Biochemist: The target is a cupin from Chloroflexota, possibly one domain of it: MPAEAVHTRHQPGTSRPTDDALETLIRAEGVEPHWWSNTGGDRYQLHQHSYHKVLYCAAGSVTFQLPGSGEQILLRPGDRLDLPPGIGHTAFVGRDGVRCVEGWVP

The starting nanobody, numbered sequentially rather than by an antibody scheme, is: EVQLVESGGGLVQPGGSLRLSCTTSTSLSSFLAFGWYRQAPGKQRELVASIFRSGATYYADSMKGRFTISRDNARNTVFLEMNNLTTEDTAVYYCNADDPPFGLREYYYWGQGTQVTVSS

The two are predicted to dock like this:
Amino acid sequence: MPAEAVHTRHQPGTSRPTDDALETLIRAEGVEPHWWSNTGGDRYQLHQHSYHKVLYCAAGSVTFQLPGSGEQILLRPGDRLDLPPGIGHTAFVGRDGVRCVEGWVP
Amino acid sequence: EVQLVESGGGLVQPGGSLRLSCTTSTSLSSFLAFGWYRQAPGKQRELVASIFRSGATYYADSMKGRFTISRDNARNTVFLEMNNLTTEDTAVYYCNADDPPFGLREYYYWGQGTQVTVSS
């Protein structure tokens, strides 16, 4: 049924995981981890991608905005965000920057 | 530098079929995924289907069973086969290519679009 289709999902973490733990979580999705970081205050324009992105925040913070729903989703260390294929979003990096790891799920 | 060119659109009667093509200027294997999107007048662009480098596919729920995405690496071409078309499928169809993303710096490329018009 459609309920098992990928949809936007924010999963707050309960503790700050290690980098190795986050990589294990990404590999459990059957994909490889890809790390990135941004300087505080960085902004990214509205875009979308044709894959399901699984994203974990490892340090700092970033806020995602979903114009379609009006949602704003703050990611702090340990938090997970799932972005379905085709979903438009923007992002704003918190004052202290952000470091994240993601996987690209078919 | 990367160019995507859509073709195969046109006028078709309800119940008809079309095959769209998206030809790239570079090898298809250079991209993580390709997507077909559509935009009807007054509506937001929506993802119809996508295909990964691995061959894995995704279809929006409303297109399942009617549309098929495929790729031909030798011809640098991605296809969208559309069957049982209705007037609600009338839209400009766009091909999109995603490079492997690098953080918030995602590189993606769009074609100029090809019109599909379904009317009697």

Structural biologist: Every structure and binding outcome here is a computed prediction, not a measurement.

Biochemist: First trial, S50T in the binder's CDR2: good idea or bad idea for binding?

Structural biologist: Bad idea; predicted binding drops against the starting design, which remains our reference. The binder's S50 nestles against the target's own S50 and hydrogen-bonds to its backbone. Threonine keeps the hydroxyl but adds a methyl, perhaps too much for this spot, though the variant has no reliable pose to confirm that.

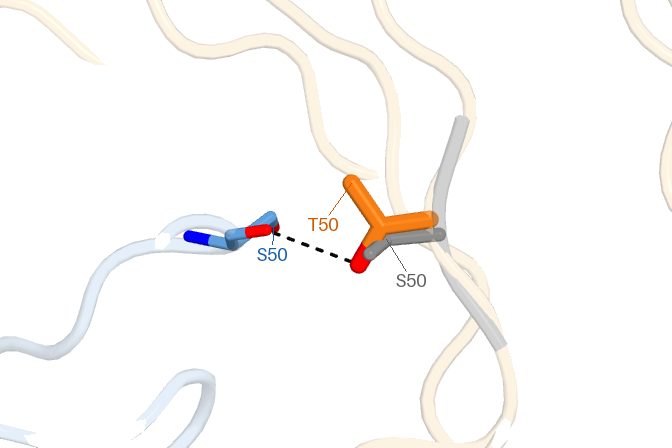
S50T beside target S50, with the old side chain gray, the new one orange and target residues blue. These views use one predicted model apiece and draw its polar contacts as dashes; only those that persist from model to model count as bonds in the text.

Biochemist: Does G35E + Y108K weaken or strengthen binding?

Structural biologist: Weakens it, in the prediction. G35 in CDR1 grazes target S50, and Y108 in CDR3 leans on target H47. Both become long, charged residues, and the variant cannot be placed with confidence. Glutamate may be crowded where glycine fits, but the two effects can't be separated.

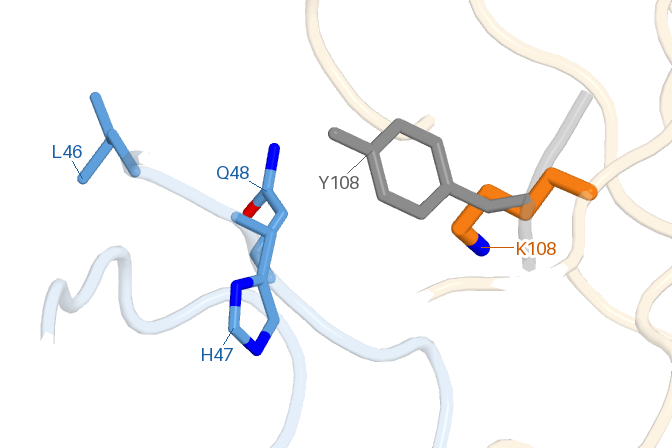
Y108K with target L46, H47 and Q48.

Biochemist: Tell me what Y108Q alone does to affinity.

Structural biologist: It leaves predicted affinity about unchanged. The ring's contact with target H47 gives way to a hydrogen bond from glutamine to the backbone of target Q48. That looks like an even trade, and the reference stays.

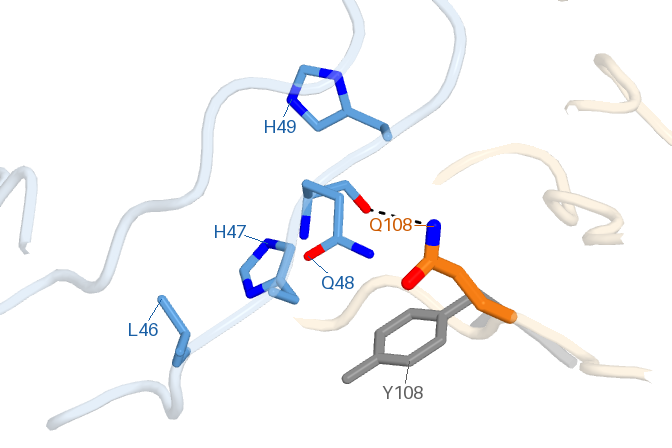
Y108Q with the target stretch from L46 to H49.

Biochemist: What's the likely effect of Y58L?

Structural biologist: A loss in predicted binding. Y58 in CDR2 rests against P85 in a target loop. Aromatic rings stack well on proline, and branched leucine may be a poor stand-in, although its pose is too uncertain to tell.

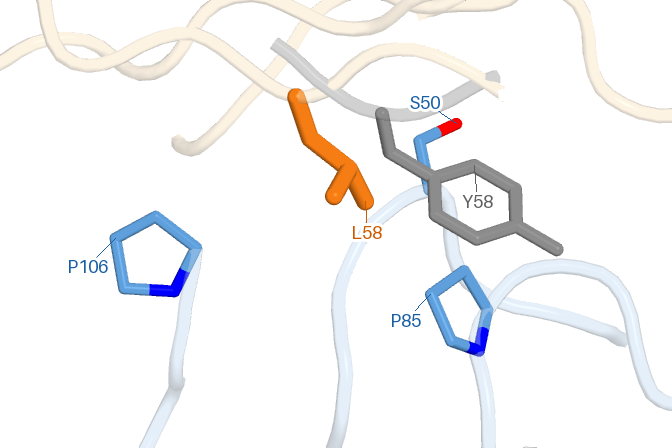
Y58L with target S50, P85 and P106.

Biochemist: Is F102P in CDR3 a good idea or a bad one?

Structural biologist: A good one; predicted affinity rises. The phenylalanine has no consistent contact, whereas proline settles against H34 and W36 on a target strand. Nearby, binder P100 reaches target Y51, the backbone of binder G103 hydrogen-bonds to target K53, and binder E106 no longer sits close to the like-charged target E102. Proline plausibly shapes the loop for a closer fit. This becomes the reference.

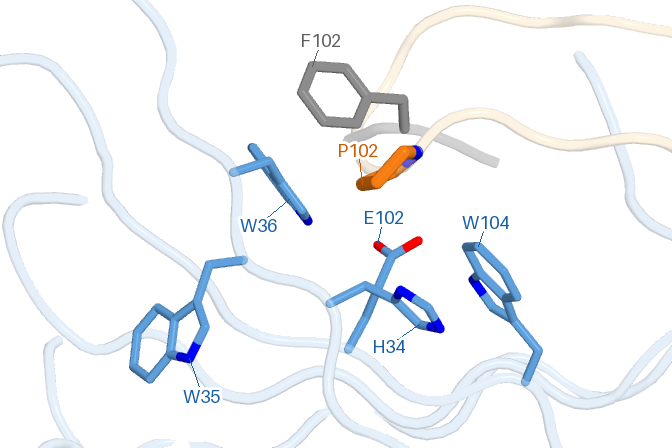
F102P with target H34, W35, W36, E102 and W104.

Biochemist: Does P100I strengthen or weaken binding?

Structural biologist: It is predicted to weaken it. Binder P100 touches both Y51 and W104 of the target, and isoleucine keeps only W104. Binder E106 also leaves target H47 and again approaches target E102. I infer that proline helps position CDR3 in a way that hydrophobic bulk cannot, so it stays.

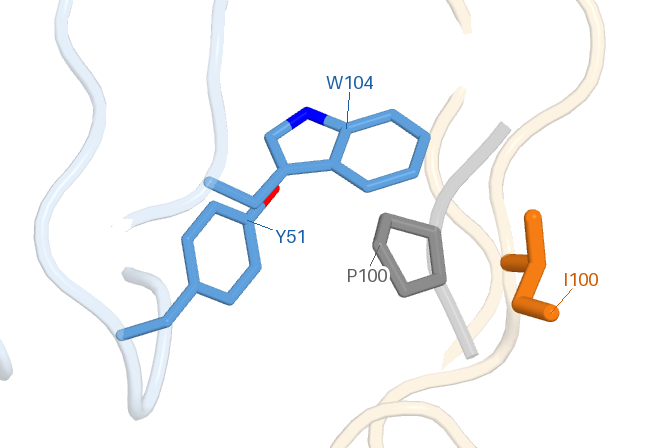
P100I with target Y51 and W104.

Biochemist: Tell me what G35N + G103A does to affinity.

Structural biologist: It lowers predicted affinity sharply. Binder G35 lies just by target S50, and G103 bonds to target K53 through its backbone. Adding side chains could crowd either site or restrict the backbone, but no trustworthy pose emerges, and neither substitution can be singled out.

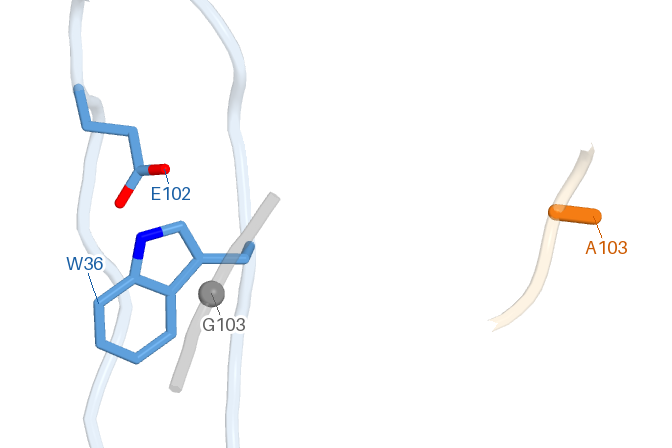
G103A overlaid on the reference pose, with target W36 and E102.

Biochemist: What's the likely effect of N96R + D98Y?

Structural biologist: A large loss is predicted. Both CDR3 residues hydrogen-bond to target S50, with D98 also engaging its backbone. Arginine and tyrosine are far bigger and probably cannot reproduce that short-range arrangement. The variant's placement is unresolved, so this is an inference about the pair.

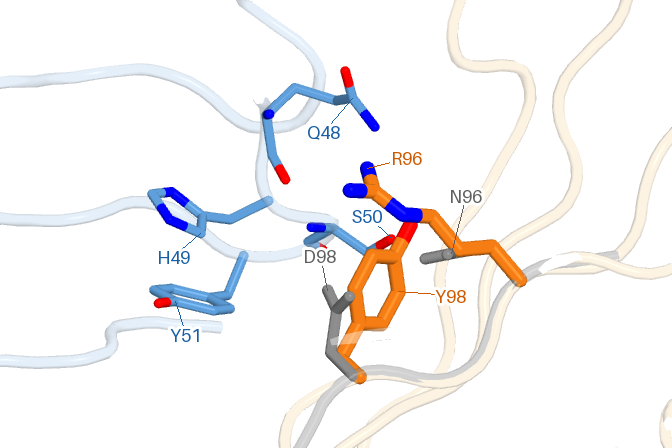
N96R + D98Y overlaid on the reference pose, with target Q48, H49, S50 and Y51.

Biochemist: R105G, then: good or bad for binding?

Structural biologist: Neither, really. Predicted binding holds steady. The CDR3 arginine lies against target Y44, while glycine only brushes Y44 and H47. The long side chain apparently contributes little, and the reference is unchanged.

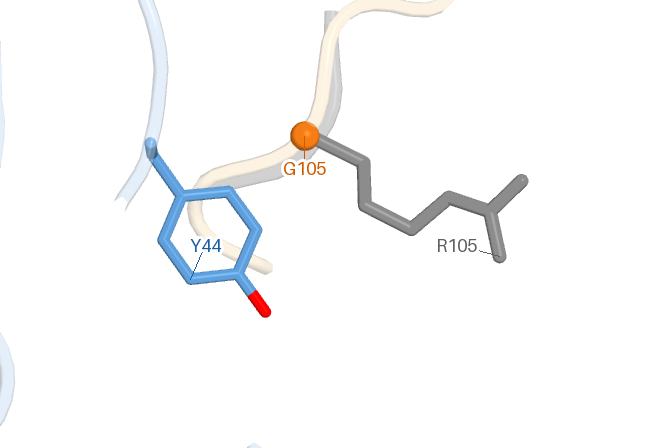
R105G with target Y44.

Biochemist: Does L104E weaken or strengthen binding?

Structural biologist: Neither; it's about level in the prediction. Binder L104 sits among target W36, Y44, F64 and A91. Glutamate gives up W36 and A91, but hydrogen-bonds to target H47 and H89 and forms a salt bridge with K53, while coming near the target's acidic E102. The polar gains seem to offset the lost hydrophobic contact and the repulsion. Leucine stays.

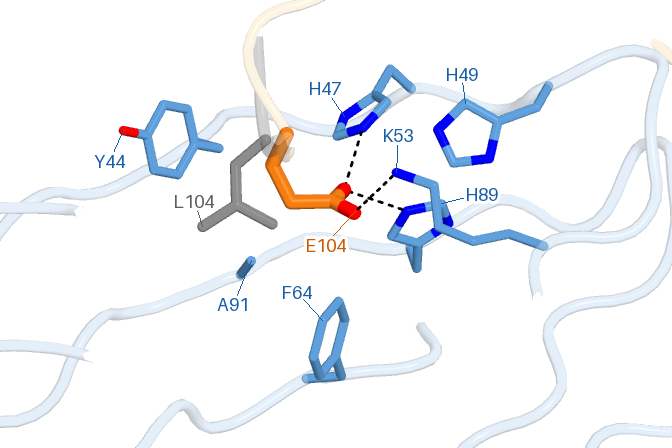
L104E with target Y44, H47, H49, K53, F64, H89 and A91.

Biochemist: Tell me what P101V does to affinity.

Structural biologist: It raises predicted affinity, giving a new reference. Proline and valine alike only skim target E102 and W104, so the contacts don't explain the gain. Freeing the CDR3 backbone at this position is one possibility.

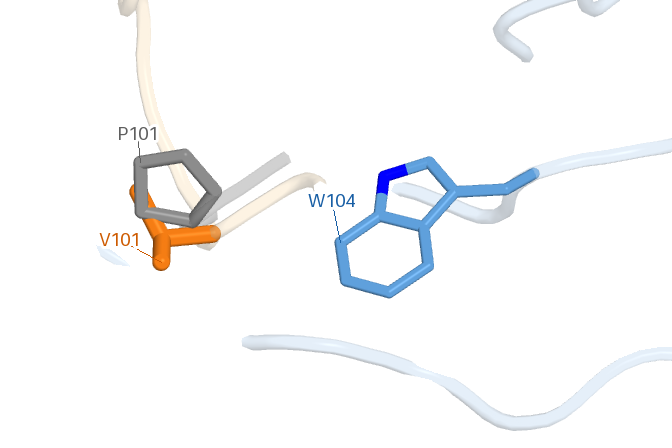
P101V with target W104.

Biochemist: What's the likely effect of F34V in CDR1?

Structural biologist: A drop in predicted binding, so F34 stays. It has only a glancing contact with target S50, and valine has none that lasts. Binder L47 now meets that serine, but binder S50 loses its snug fit there and binder F52 leaves target V105. The ring may be supporting the binding surface from within.

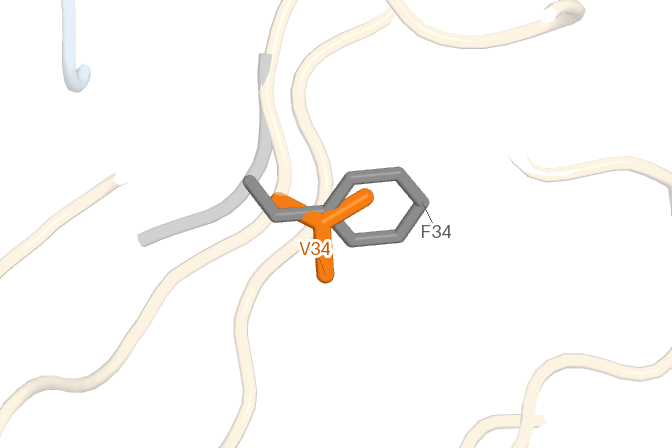
F34V, with no target residue near enough to be drawn.

Biochemist: Is D98E a good or bad idea?

Structural biologist: A bad one, as predicted binding falls. Binder D98 bonds to the backbone of target S50 and touches Y51. Glutamate keeps that bond, adds one to the serine side chain, and trades Y51 for target H49 and S50. However, binder Y37 loses its hydrogen bond to target S50, and binder S50 and F52 lose contacts too. The extra methylene seems to disturb its neighbours.

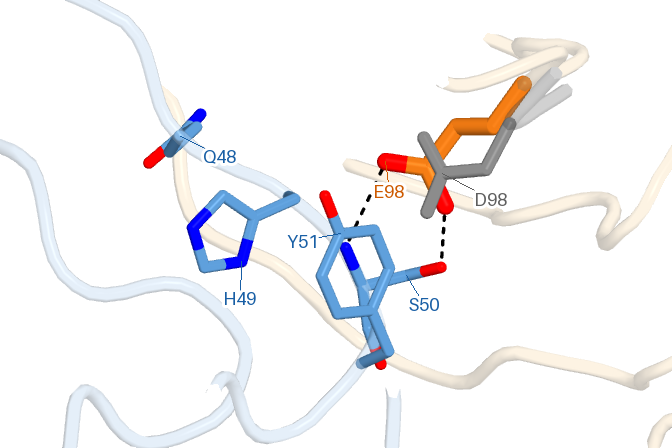
D98E with target Q48, H49, S50 and Y51.

Biochemist: Does P102F + E106D weaken or strengthen binding?

Structural biologist: Weakens it, by the prediction. Binder P102 touches target H34, W36 and W104, and phenylalanine retains only H34. At binder position 106, aspartate swaps contact with target H47 for a hydrogen bond to H49 and a salt bridge to K53. Given the earlier F102P result, losing proline is the probable cause, though aspartate's own effect is unknown.

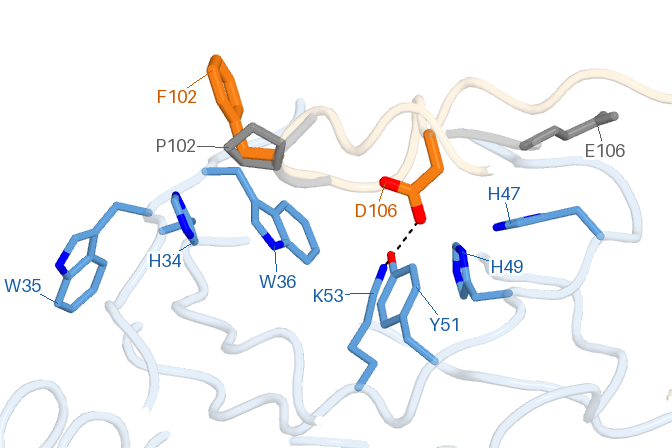
P102F + E106D with target H34, W35, W36, H47, H49, Y51 and K53.

Biochemist: Tell me what S50Q + E106L does to affinity.

Structural biologist: It lowers predicted affinity a great deal and leaves no dependable pose. Glutamine replaces the small serine bonded to the backbone of target S50, and leucine replaces the glutamate beside target H47. Since even threonine is disfavored at binder position 50, I suspect crowding there, but leucine may contribute.

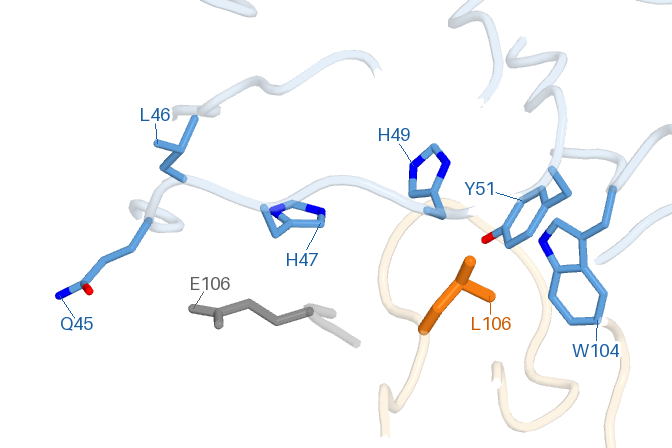
E106L overlaid on the reference pose, with target Q45, L46, H47, H49, Y51 and W104.

Biochemist: What's the likely effect of G103R?

Structural biologist: A loss is expected. The glycine's backbone bond to target K53 disappears, and arginine merely grazes target Y44. Binder P102 also comes away from target H34, although binder A56 gains contact with target P106. This turn probably needs glycine's backbone freedom, which would also fit the result with G35N + G103A.

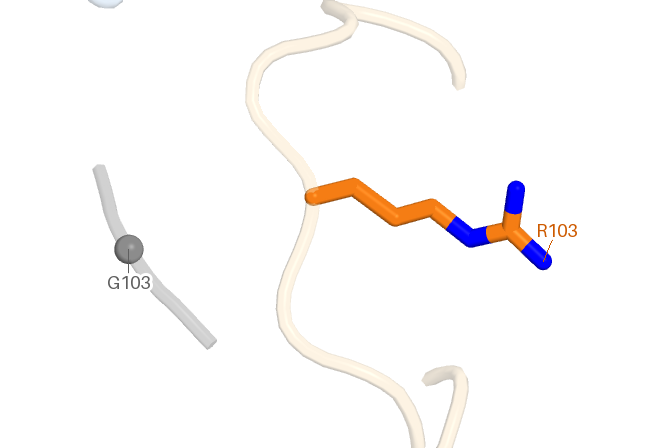
G103R with the earlier binder overlaid on the new pose, and no target residue near enough to be drawn.

Biochemist: L32Y + R105G: good idea or bad idea?

Structural biologist: Good idea; predicted affinity rises, and both enter the reference. In CDR1, tyrosine keeps leucine's contacts with target Y51 and W104 and adds a hydrogen bond to the W104 backbone. Binder position 105 stays marginal, brushing target Y44 instead of H47, while binder F52 shifts from target V105 to S50. R105G alone was neutral in an earlier design, so tyrosine probably drives the gain.

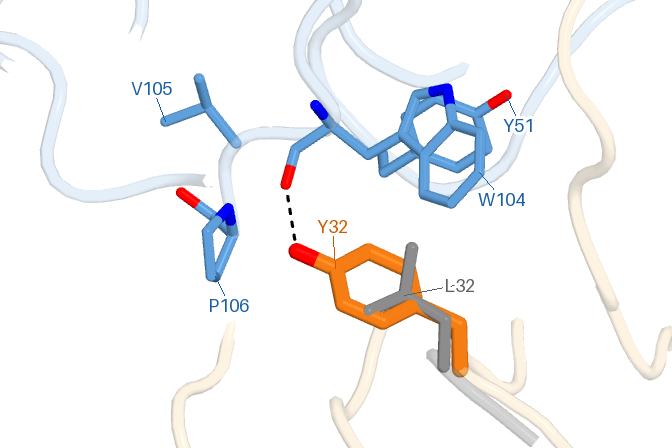
L32Y with target Y51, W104, V105 and P106.

Biochemist: Does E106T + Y108Q weaken or strengthen binding?

Structural biologist: It strengthens predicted binding, and the pair is carried forward. Threonine maintains the contact with target H47 without a charge, and glutamine again exchanges H47 for a bond to the backbone of target Q48. Binder S50 fits less closely against target S50. Y108Q alone made little difference earlier, which points to threonine or the combination, but threonine is never tested alone.

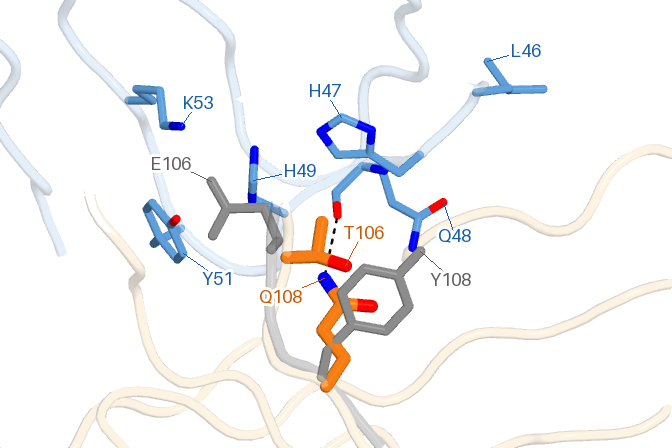
E106T + Y108Q with target L46, H47, Q48, H49, Y51 and K53.

Biochemist: Tell me what F52V in CDR2 does to affinity.

Structural biologist: It raises predicted affinity and becomes the reference. Phenylalanine touches target S50, Y51 and P106, and valine keeps only P106. Yet binder A33 now reaches target S50 and Y51, and binder S50 regains its close fit. Removing the ring seems to let the surfaces draw together.

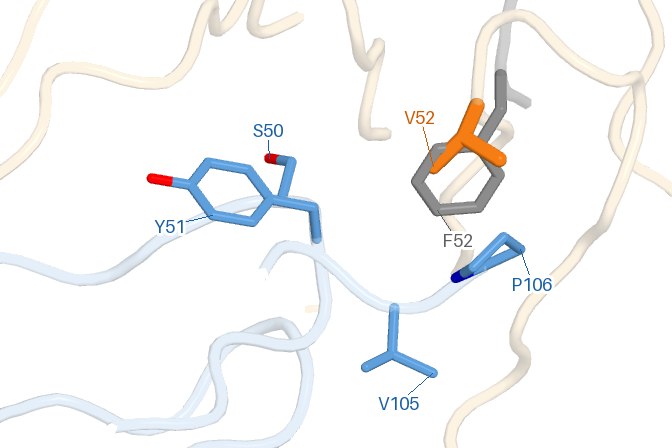
F52V with target S50, Y51, V105 and P106.

Biochemist: Which design is best overall?

Structural biologist: That one, with L32Y + F52V + P101V + F102P + R105G + E106T + Y108Q. It is predicted to bind far better than the start, with a confidently modelled interface.

Its sequence is: EVQLVESGGGLVQPGGSLRLSCTTSTSLSSFYAFGWYRQAPGKQRELVASIVRSGATYYADSMKGRFTISRDNARNTVFLEMNNLTTEDTAVYYCNADDPVPGLGTYQYWGQGTQVTVSS

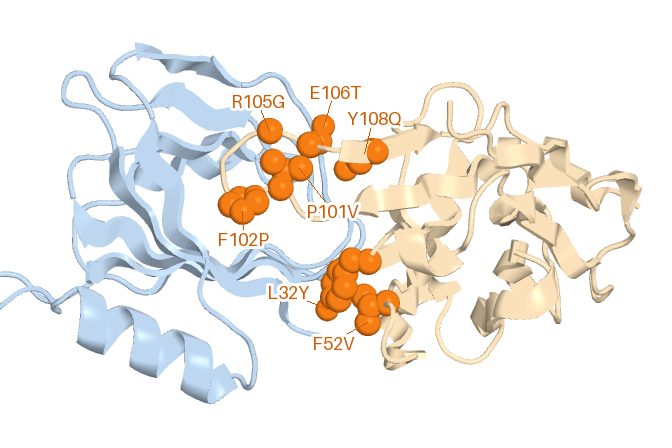
The final complex, with the target pale blue, the binder pale orange and side chains that differ from the start as orange spheres.

Biochemist: So what does this target want from a binder?

Structural biologist: The predictions favor a close fit around the target loop from H47 to Y51. Target S50 takes hydrogen bonds from binder Y37, S50, N96 and D98, with short polar side chains preferred at 50 and 98, and probably 96. Binder T106 meets target H47, while Q108 and W110 meet target Q48. Valine at binder position 52 appears to leave room for that approach.

The target's aromatic residues suit rings: binder Y32 and P100 against Y51 and W104, and binder P102 against H34, W36 and W104. Binder Y58 is favored over leucine against target P85. Within CDR3, the predictions prefer valine at 101 and glycine at 103, accept leucine or glutamate at 104, and need no side chain at 105.

They disfavor longer side chains around target S50, shrinking the binder's F34, and replacing its P100, P102 or G103. Binder G35 is safest left alone, though it is only changed in pairs. Above all, avoid buying a new hydrogen bond or salt bridge at the cost of the surrounding fit.